Designing a nanobody against an autophagy-related protein

The target is an autophagy-related protein from Sar, with this sequence: MSLKETVPFEKRAAEASRILSKYPDRVPVICEKAPRTNLPEIEKKKFLVPGSMLCGEFKYIVHKHIQQAANGTGLAADQVIYLFTTNGRSNTAVKTGALMSEIYDGYKSDDGFLYIAYSAENTLG

The starting nanobody, numbered sequentially rather than by an antibody scheme, is: EVQLVESGGGLVQPGGSLRLSCAASGYTSSLNYMGWYRQAPGKGREFVAAIFLSGTKSYADSVKGRFTISRDNSKNTVYLQMNSLRAEDTAVYYCAAFEIGFDAKDYWGQGTQVTVSS

Modelled complex:
Amino acid sequence: MSLKETVPFEKRAAEASRILSKYPDRVPVICEKAPRTNLPEIEKKKFLVPGSMLCGEFKYIVHKHIQQAANGTGLAADQVIYLFTTNGRSNTAVKTGALMSEIYDGYKSDDGFLYIAYSAENTLG
Amino acid sequence: EVQLVESGGGLVQPGGSLRLSCAASGYTSSLNYMGWYRQAPGKGREFVAAIFLSGTKSYADSVKGRFTISRDNSKNTVYLQMNSLRAEDTAVYYCAAFEIGFDAKDYWGQGTQVTVSS
């Protein structure tokens, strides 16, 4: 189940507000498995990312977490993954050349988190 | 548990160069990002340069073309080569290392003063 389904909006919004106040150079990101992909679920879903980080670098980090969740079983090191914003209005493929701050400003959710889904396919299904 | 120690600051004339070093010690396996920030008197801390685990580098617009970040993994040391220094580069320079994961652990050095004055 996604964090939006298990944590009330008020708690998510309070956490994002606290994080943005305490860490002005970072953006709060929640990254979860897309509903219909066969990739393993990552253990660590919350990320505080420097706004100056390229999305391609964030994708590299997510890929490493997926490999760790696979625990060496069935996931090839060259497995391609795709990232999408999922802000409840639209789902948009993340451009690797964009800054995380730019993606955050354009696609953050009403609760103050940027939601990103990962998939083995170039679609959310 | 991670300690960062900066060195290489000092007084330099405009147009001069300095090389800052940041040696990391302790448990460093969880670090995804090392970089440099600076703070001038009366101003907030601003981003200068970063090097990621992938080797990719990022720079603030104000330093592009003049500053170069690099890393020596054998020494767990990050360097900032600062060329063509200007008066506005005067600041305390801090080395930073960040975990990108769930705990948002921030590690900062003590800072090293860079003064650009004729």

Every structure and outcome here is a computed prediction, and none comes from a binding measurement.

For round 1, consider F98A with D106V, which tends to worsen predicted binding. Both sit in the binder's CDR3 loop, where F98 rests against target R26 and P50, and D106 touches target Y23 and forms a salt bridge with R26. The mutant cannot be placed reliably on the target. Losing both the ring and the negative charge beside R26 is a plausible cause. The starting design remains the parent sequence.

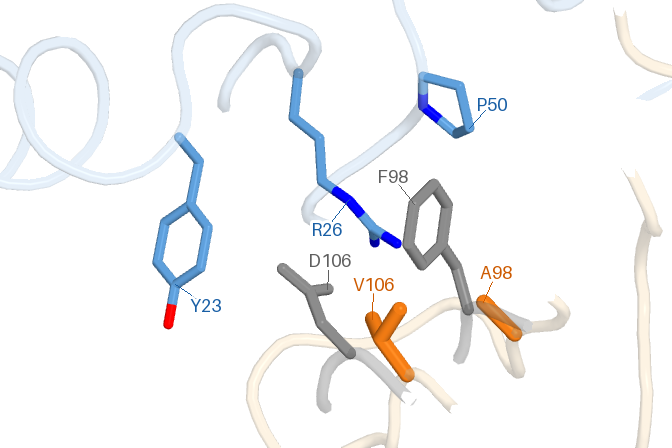
F98A and D106V are shown near target Y23, R26 and P50, with old side chains gray, new ones orange and target residues blue. Only one of the repeated predictions is pictured each time, with dashes for its possible hydrogen bonds; only those that persist from model to model count as bonds in the text.

As a result of Y33V, L53I, S58N and G101P in round 2, predicted affinity increases. In CDR3, G101 only grazes the target, whereas proline lies against target K44 and F47 and may also stiffen the loop. In CDR2, I53 settles onto target Y60, and N58 keeps the hydrogen bond to the backbone of target S52 while adding contact with that residue. V33 in CDR1 gives up most of the contact with target P50.

Elsewhere, binder D103 gains a salt bridge to target K44, binder I100 trades target P50 for F58, and binder E99 loses its backbone hydrogen bond to target R26. No single mutation can take the credit, and all four carry forward.

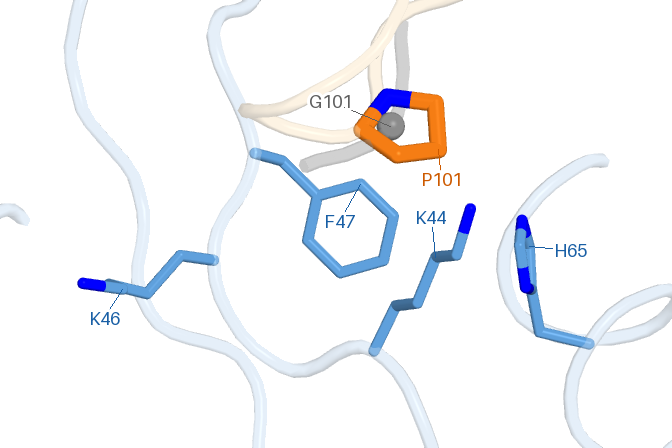
G101P is shown with target K44, K46, F47 and H65.

When N32D, F102L, K105P and D106G are introduced in round 3, the predicted complex is much weaker. In the parent sequence, N32 of CDR1 touches target I61, F102 nestles among target residues including I19, F47 and L48, and K105 has no lasting contact. The mutant has no dependable binding geometry. Glycine cannot keep the salt bridge to target R26, and proline may distort CDR3, but the effects cannot be separated. All four are dropped.

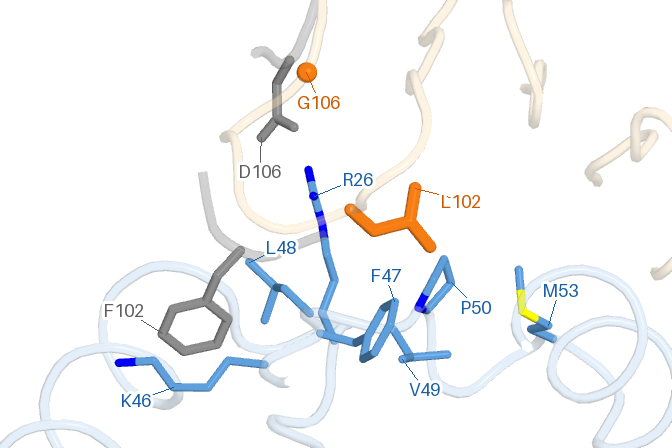
F102L and D106G are overlaid on the parent's pose near target R26, K46, F47 and L48.

In round 4, the complex formed by the target and the binder bearing F52W, F102S and D106Q is predicted to be far looser than with the parent sequence. No clear pose emerges, so only the old contacts offer clues. Tryptophan may crowd the spot where binder F52 meets target M53 and E57, serine removes a large hydrophobic side chain at 102, and glutamine lacks the charge to pair with target R26. The parent sequence stays.

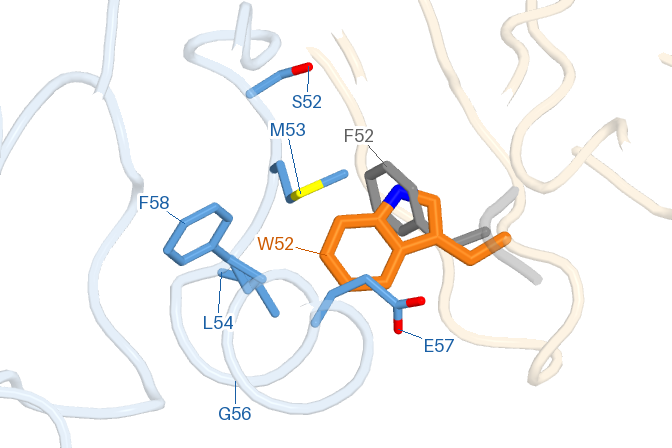
F52W is overlaid on the parent's pose beside target S52, M53 and E57.

Given T56I and D106E in round 5, the model would expect greatly diminished binding. T56 in CDR2 only brushes target L54 and E57, and glutamate keeps the charge that binder D106 offers target R26. The old contacts therefore explain little, and the new ones are unresolved. The salt bridge may need aspartate's shorter reach, or isoleucine may fit poorly at 56. Neither is kept.

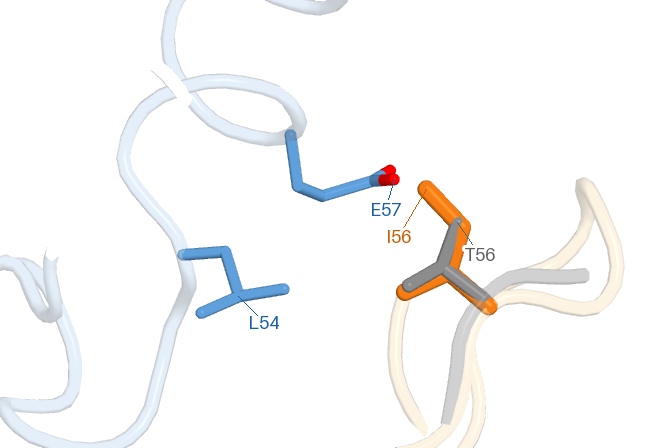
T56I is overlaid on the parent's pose next to target L54 and E57.

For round 6, consider N32D with F52Y, which tends to improve modelled binding. Binder D32 still leans on target I61 and now forms a salt bridge with K64 on the same helix. Binder Y52 covers target M53 and E57 as phenylalanine does. Binder E99 also pairs with target K64 and binder P101 reaches target H65, while binder I100 leaves target V49.

Charge pairing with K64 is a likely contributor, which suggests that N32D is not the problem in round 3. Both mutations join the parent sequence.

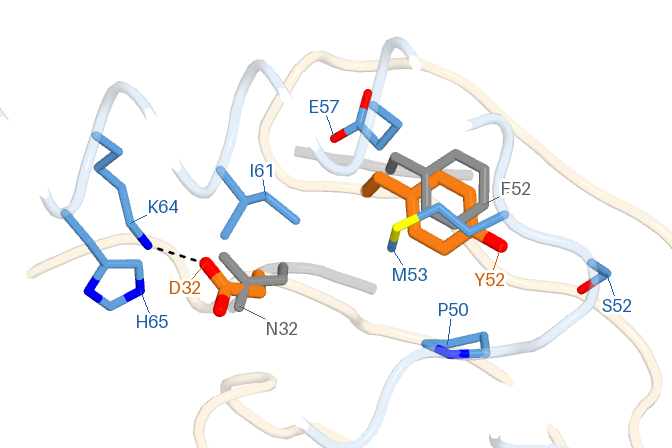
N32D and F52Y are shown with target M53, E57, I61 and K64.

As a result of D32Y, Y52R, I53L and P101V in round 7, computed affinity falls sharply. The mutant has no trustworthy placement. It removes the acid facing target K64, the ring over target M53, and the proline against target K44, F47 and H65, and it reshapes the side chain at target Y60. Any of these could matter, and the set is discarded.

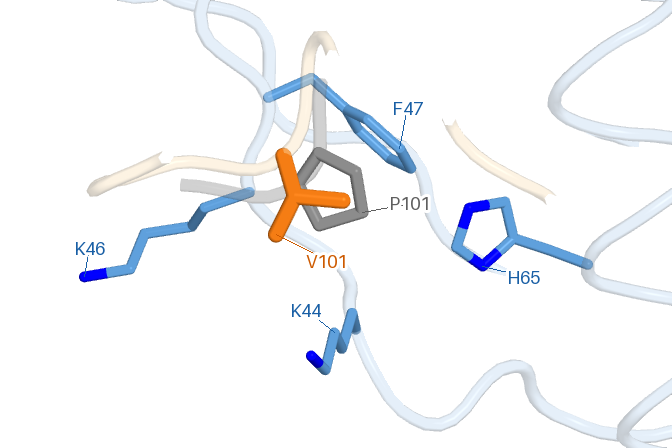
P101V is shown among target K44, K46, F47 and H65.

When F102L and A104G are introduced in round 8, the modelled complex is tighter. Binder L102 no longer reaches target E15, but it keeps the contacts with target I19, K46 and L48 and the backbone-to-backbone hydrogen bond with K46. Binder G104 gives up only a glancing touch on target K44. Binder Y52 gains a hydrogen bond to the backbone of target S52, while the round 6 contacts of binder E99 and P101 disappear.

Position 102 apparently does not need an aromatic ring, which points suspicion for round 3 toward K105P or D106G. F102L and A104G carry forward.

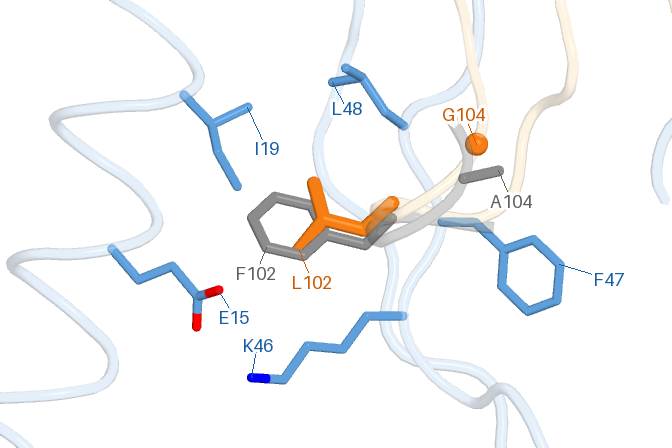
F102L and A104G are shown with target E15, I19, K46, F47 and L48.

In round 9, the complex formed with the binder bearing Y52S and I100P is expected to be much looser than with the parent sequence. Binder I100 sits against target F47, F58 and I61, and its backbone hydrogen bonds to that of L48 in a target strand. Proline has no amide hydrogen and suits strand pairing poorly, while serine removes the ring at binder position 52. Either could explain why no convincing pose is found, and neither is kept.

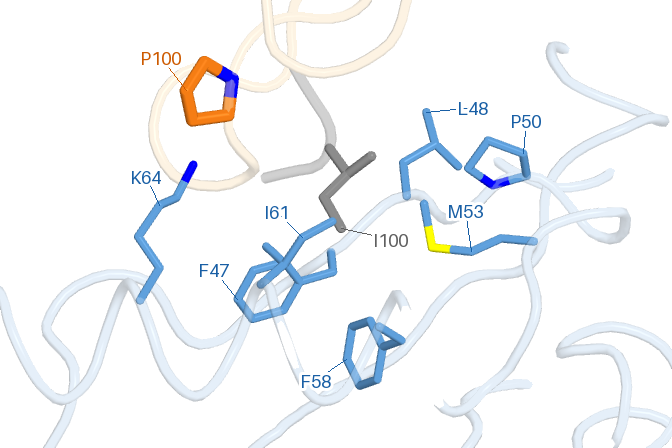
I100P is overlaid on the parent's pose near target F47, L48, F58 and I61.

Given Y52W, T56S, N58Y and F98M in round 10, the model would expect far poorer binding. Binder Y52 and N58 both hydrogen bond to the backbone of target S52, and bulkier replacements may spoil that arrangement. The mutant's placement is uncertain, though, so the changes at binder F98, against target R26 and P50, and T56, near target E57, may also contribute. The parent sequence is unchanged.

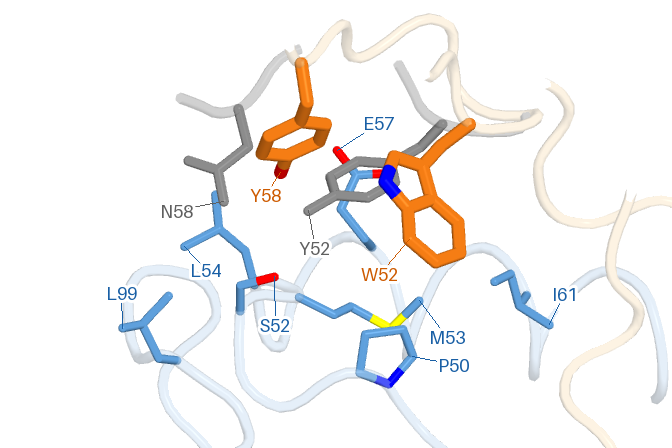
Y52W and N58Y are shown with target S52, M53, L54 and E57.

For round 11, consider D103G, which tends to improve predicted binding. The contacts do not explain this. Glycine gives up this CDR3 position's salt bridge with target K44, binder Y52 loses its hydrogen bond to target S52, and binder L102 slips off target I19. Perhaps glycine lets the loop turn with less strain. Since it comes alone, the gain belongs to D103G, which enters the parent sequence.

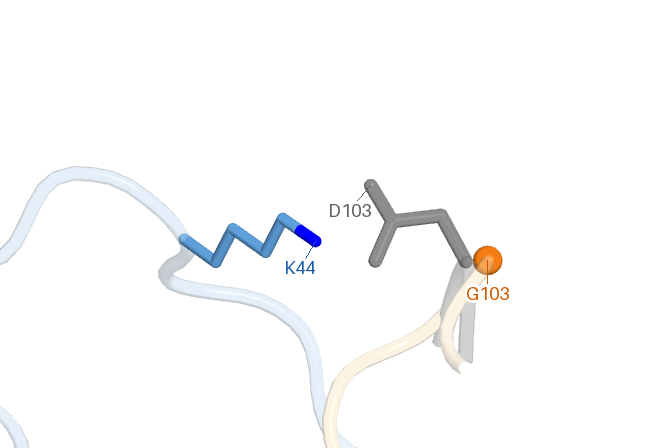
D103G is shown beside target K44.

As a result of T28I, T56S and F98L in round 12, computed affinity rises. Position 28 in CDR1 has no persistent contact before or after, and binder S56 skims target E57 as threonine does. Binder L98 stays on target R26 but lets go of P50. Framework Y37 gains contact with target D25, while binder S54 loses a backbone hydrogen bond to target E57. The smaller leucine may let the framework settle closer, although its effect is not isolated. All three are kept.

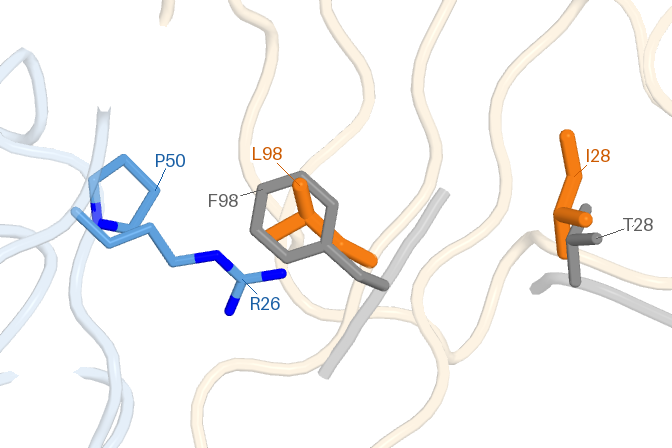
F98L and T28I are shown with target R26 and P50.

When Y52F and D106S are introduced in round 13, the predicted complex is much weaker. Binder F52 still covers target M53 and E57, but it lacks the hydrogen bond to the target S52 backbone, which Y52 makes again in the current parent sequence. Binder S106 holds target R26 by a hydrogen bond instead of a salt bridge. With the ring's packing preserved, the missing hydroxyl, the missing charge or both probably account for the drop. The pair is set aside.

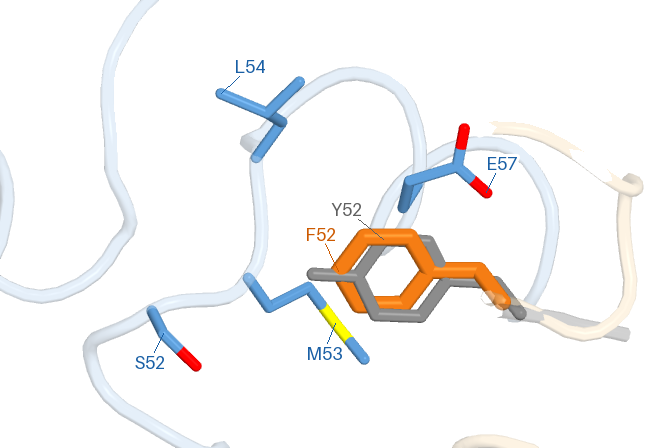
Y52F is shown with target S52, M53, L54 and E57.

In round 14, the complex formed with the binder bearing D32M is predicted to be far looser than with the parent sequence. Methionine keeps neither the salt bridge to target K64 nor the contact with target I61. Framework Y37 and R45 also release target D25, binder I100 shifts from target F58 to P50, and binder V33 picks up target M53. This lone mutation shows that position 32 matters to the prediction, probably because aspartate helps orient the binder against the helix. D32 stays.

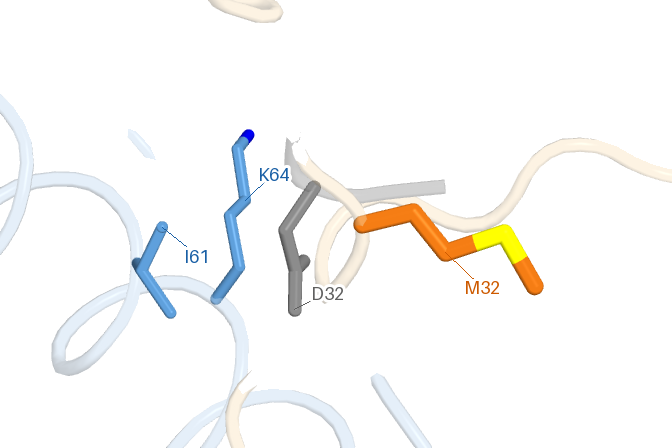
D32M is shown next to target I61 and K64.

Given L102I and D106Y in round 15, the model would expect sharply diminished binding. Binder I102 retains leucine's contacts and adds target F47. Binder Y106 lies against target Y23, but the salt bridge to target R26 is gone, as is the contact between binder Y37 and target D25. New contacts from binder S54 to target E57 and from binder P101 to target H65 do not compensate. The lost charge is the likelier cause, and neither mutation is kept.

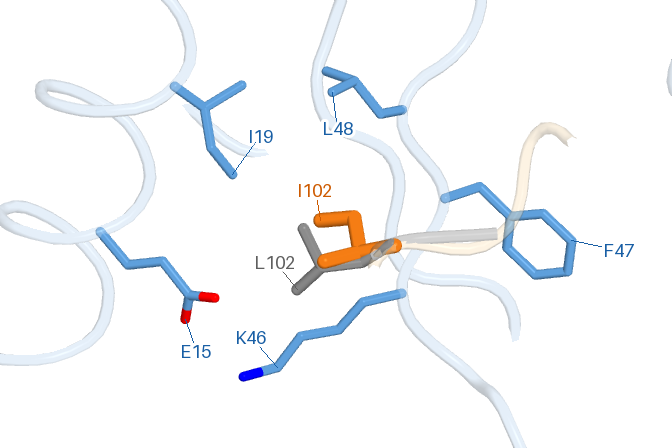
L102I is shown with target E15, I19, K46, F47 and L48.

The best design overall comes from round 12. It carries T28I, N32D, Y33V, F52Y, L53I, T56S, S58N, F98L, G101P, F102L, D103G and A104G. Its interface is modelled with confidence, and it is predicted to bind far better than the starting nanobody.

Its sequence is: EVQLVESGGGLVQPGGSLRLSCAASGYISSLDVMGWYRQAPGKGREFVAAIYISGSKNYADSVKGRFTISRDNSKNTVYLQMNSLRAEDTAVYYCAALEIPLGGKDYWGQGTQVTVSS

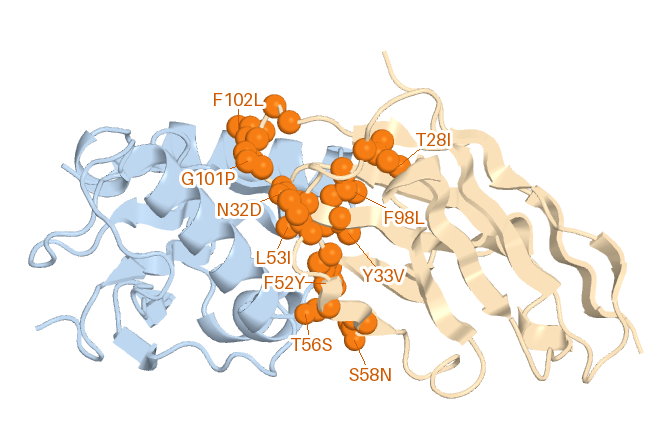
The final complex is shown with the target pale blue, the binder pale orange and side chains that differ from the start as orange spheres.

Against this target, the predictions favor a CDR3 that pairs backbone to backbone with target K46 and L48. That stretch does best with isoleucine at 100 facing target F47, M53, F58 and I61, then proline at 101, leucine at 102, and glycines at 103 and 104. Leucine suffices at binder position 98. In CDR2, they favor tyrosine at 52 and asparagine at 58 bonding to the target S52 backbone, with isoleucine at 53 against target Y60.

They also favor aspartates at binder positions 32 and 106, facing target K64 and R26. A single mutation supports D32, while every replacement of D106 fares worse but always comes with other changes. Not every salt bridge earns its place, since the design is predicted to do better with glycine at 103 than with an acid paired to target K44. The changes to avoid, judged mostly from combined mutations, are replacing binder D32 or D106, putting proline at 100 or serine at 102, and exchanging Y52 for a larger, smaller or charged side chain.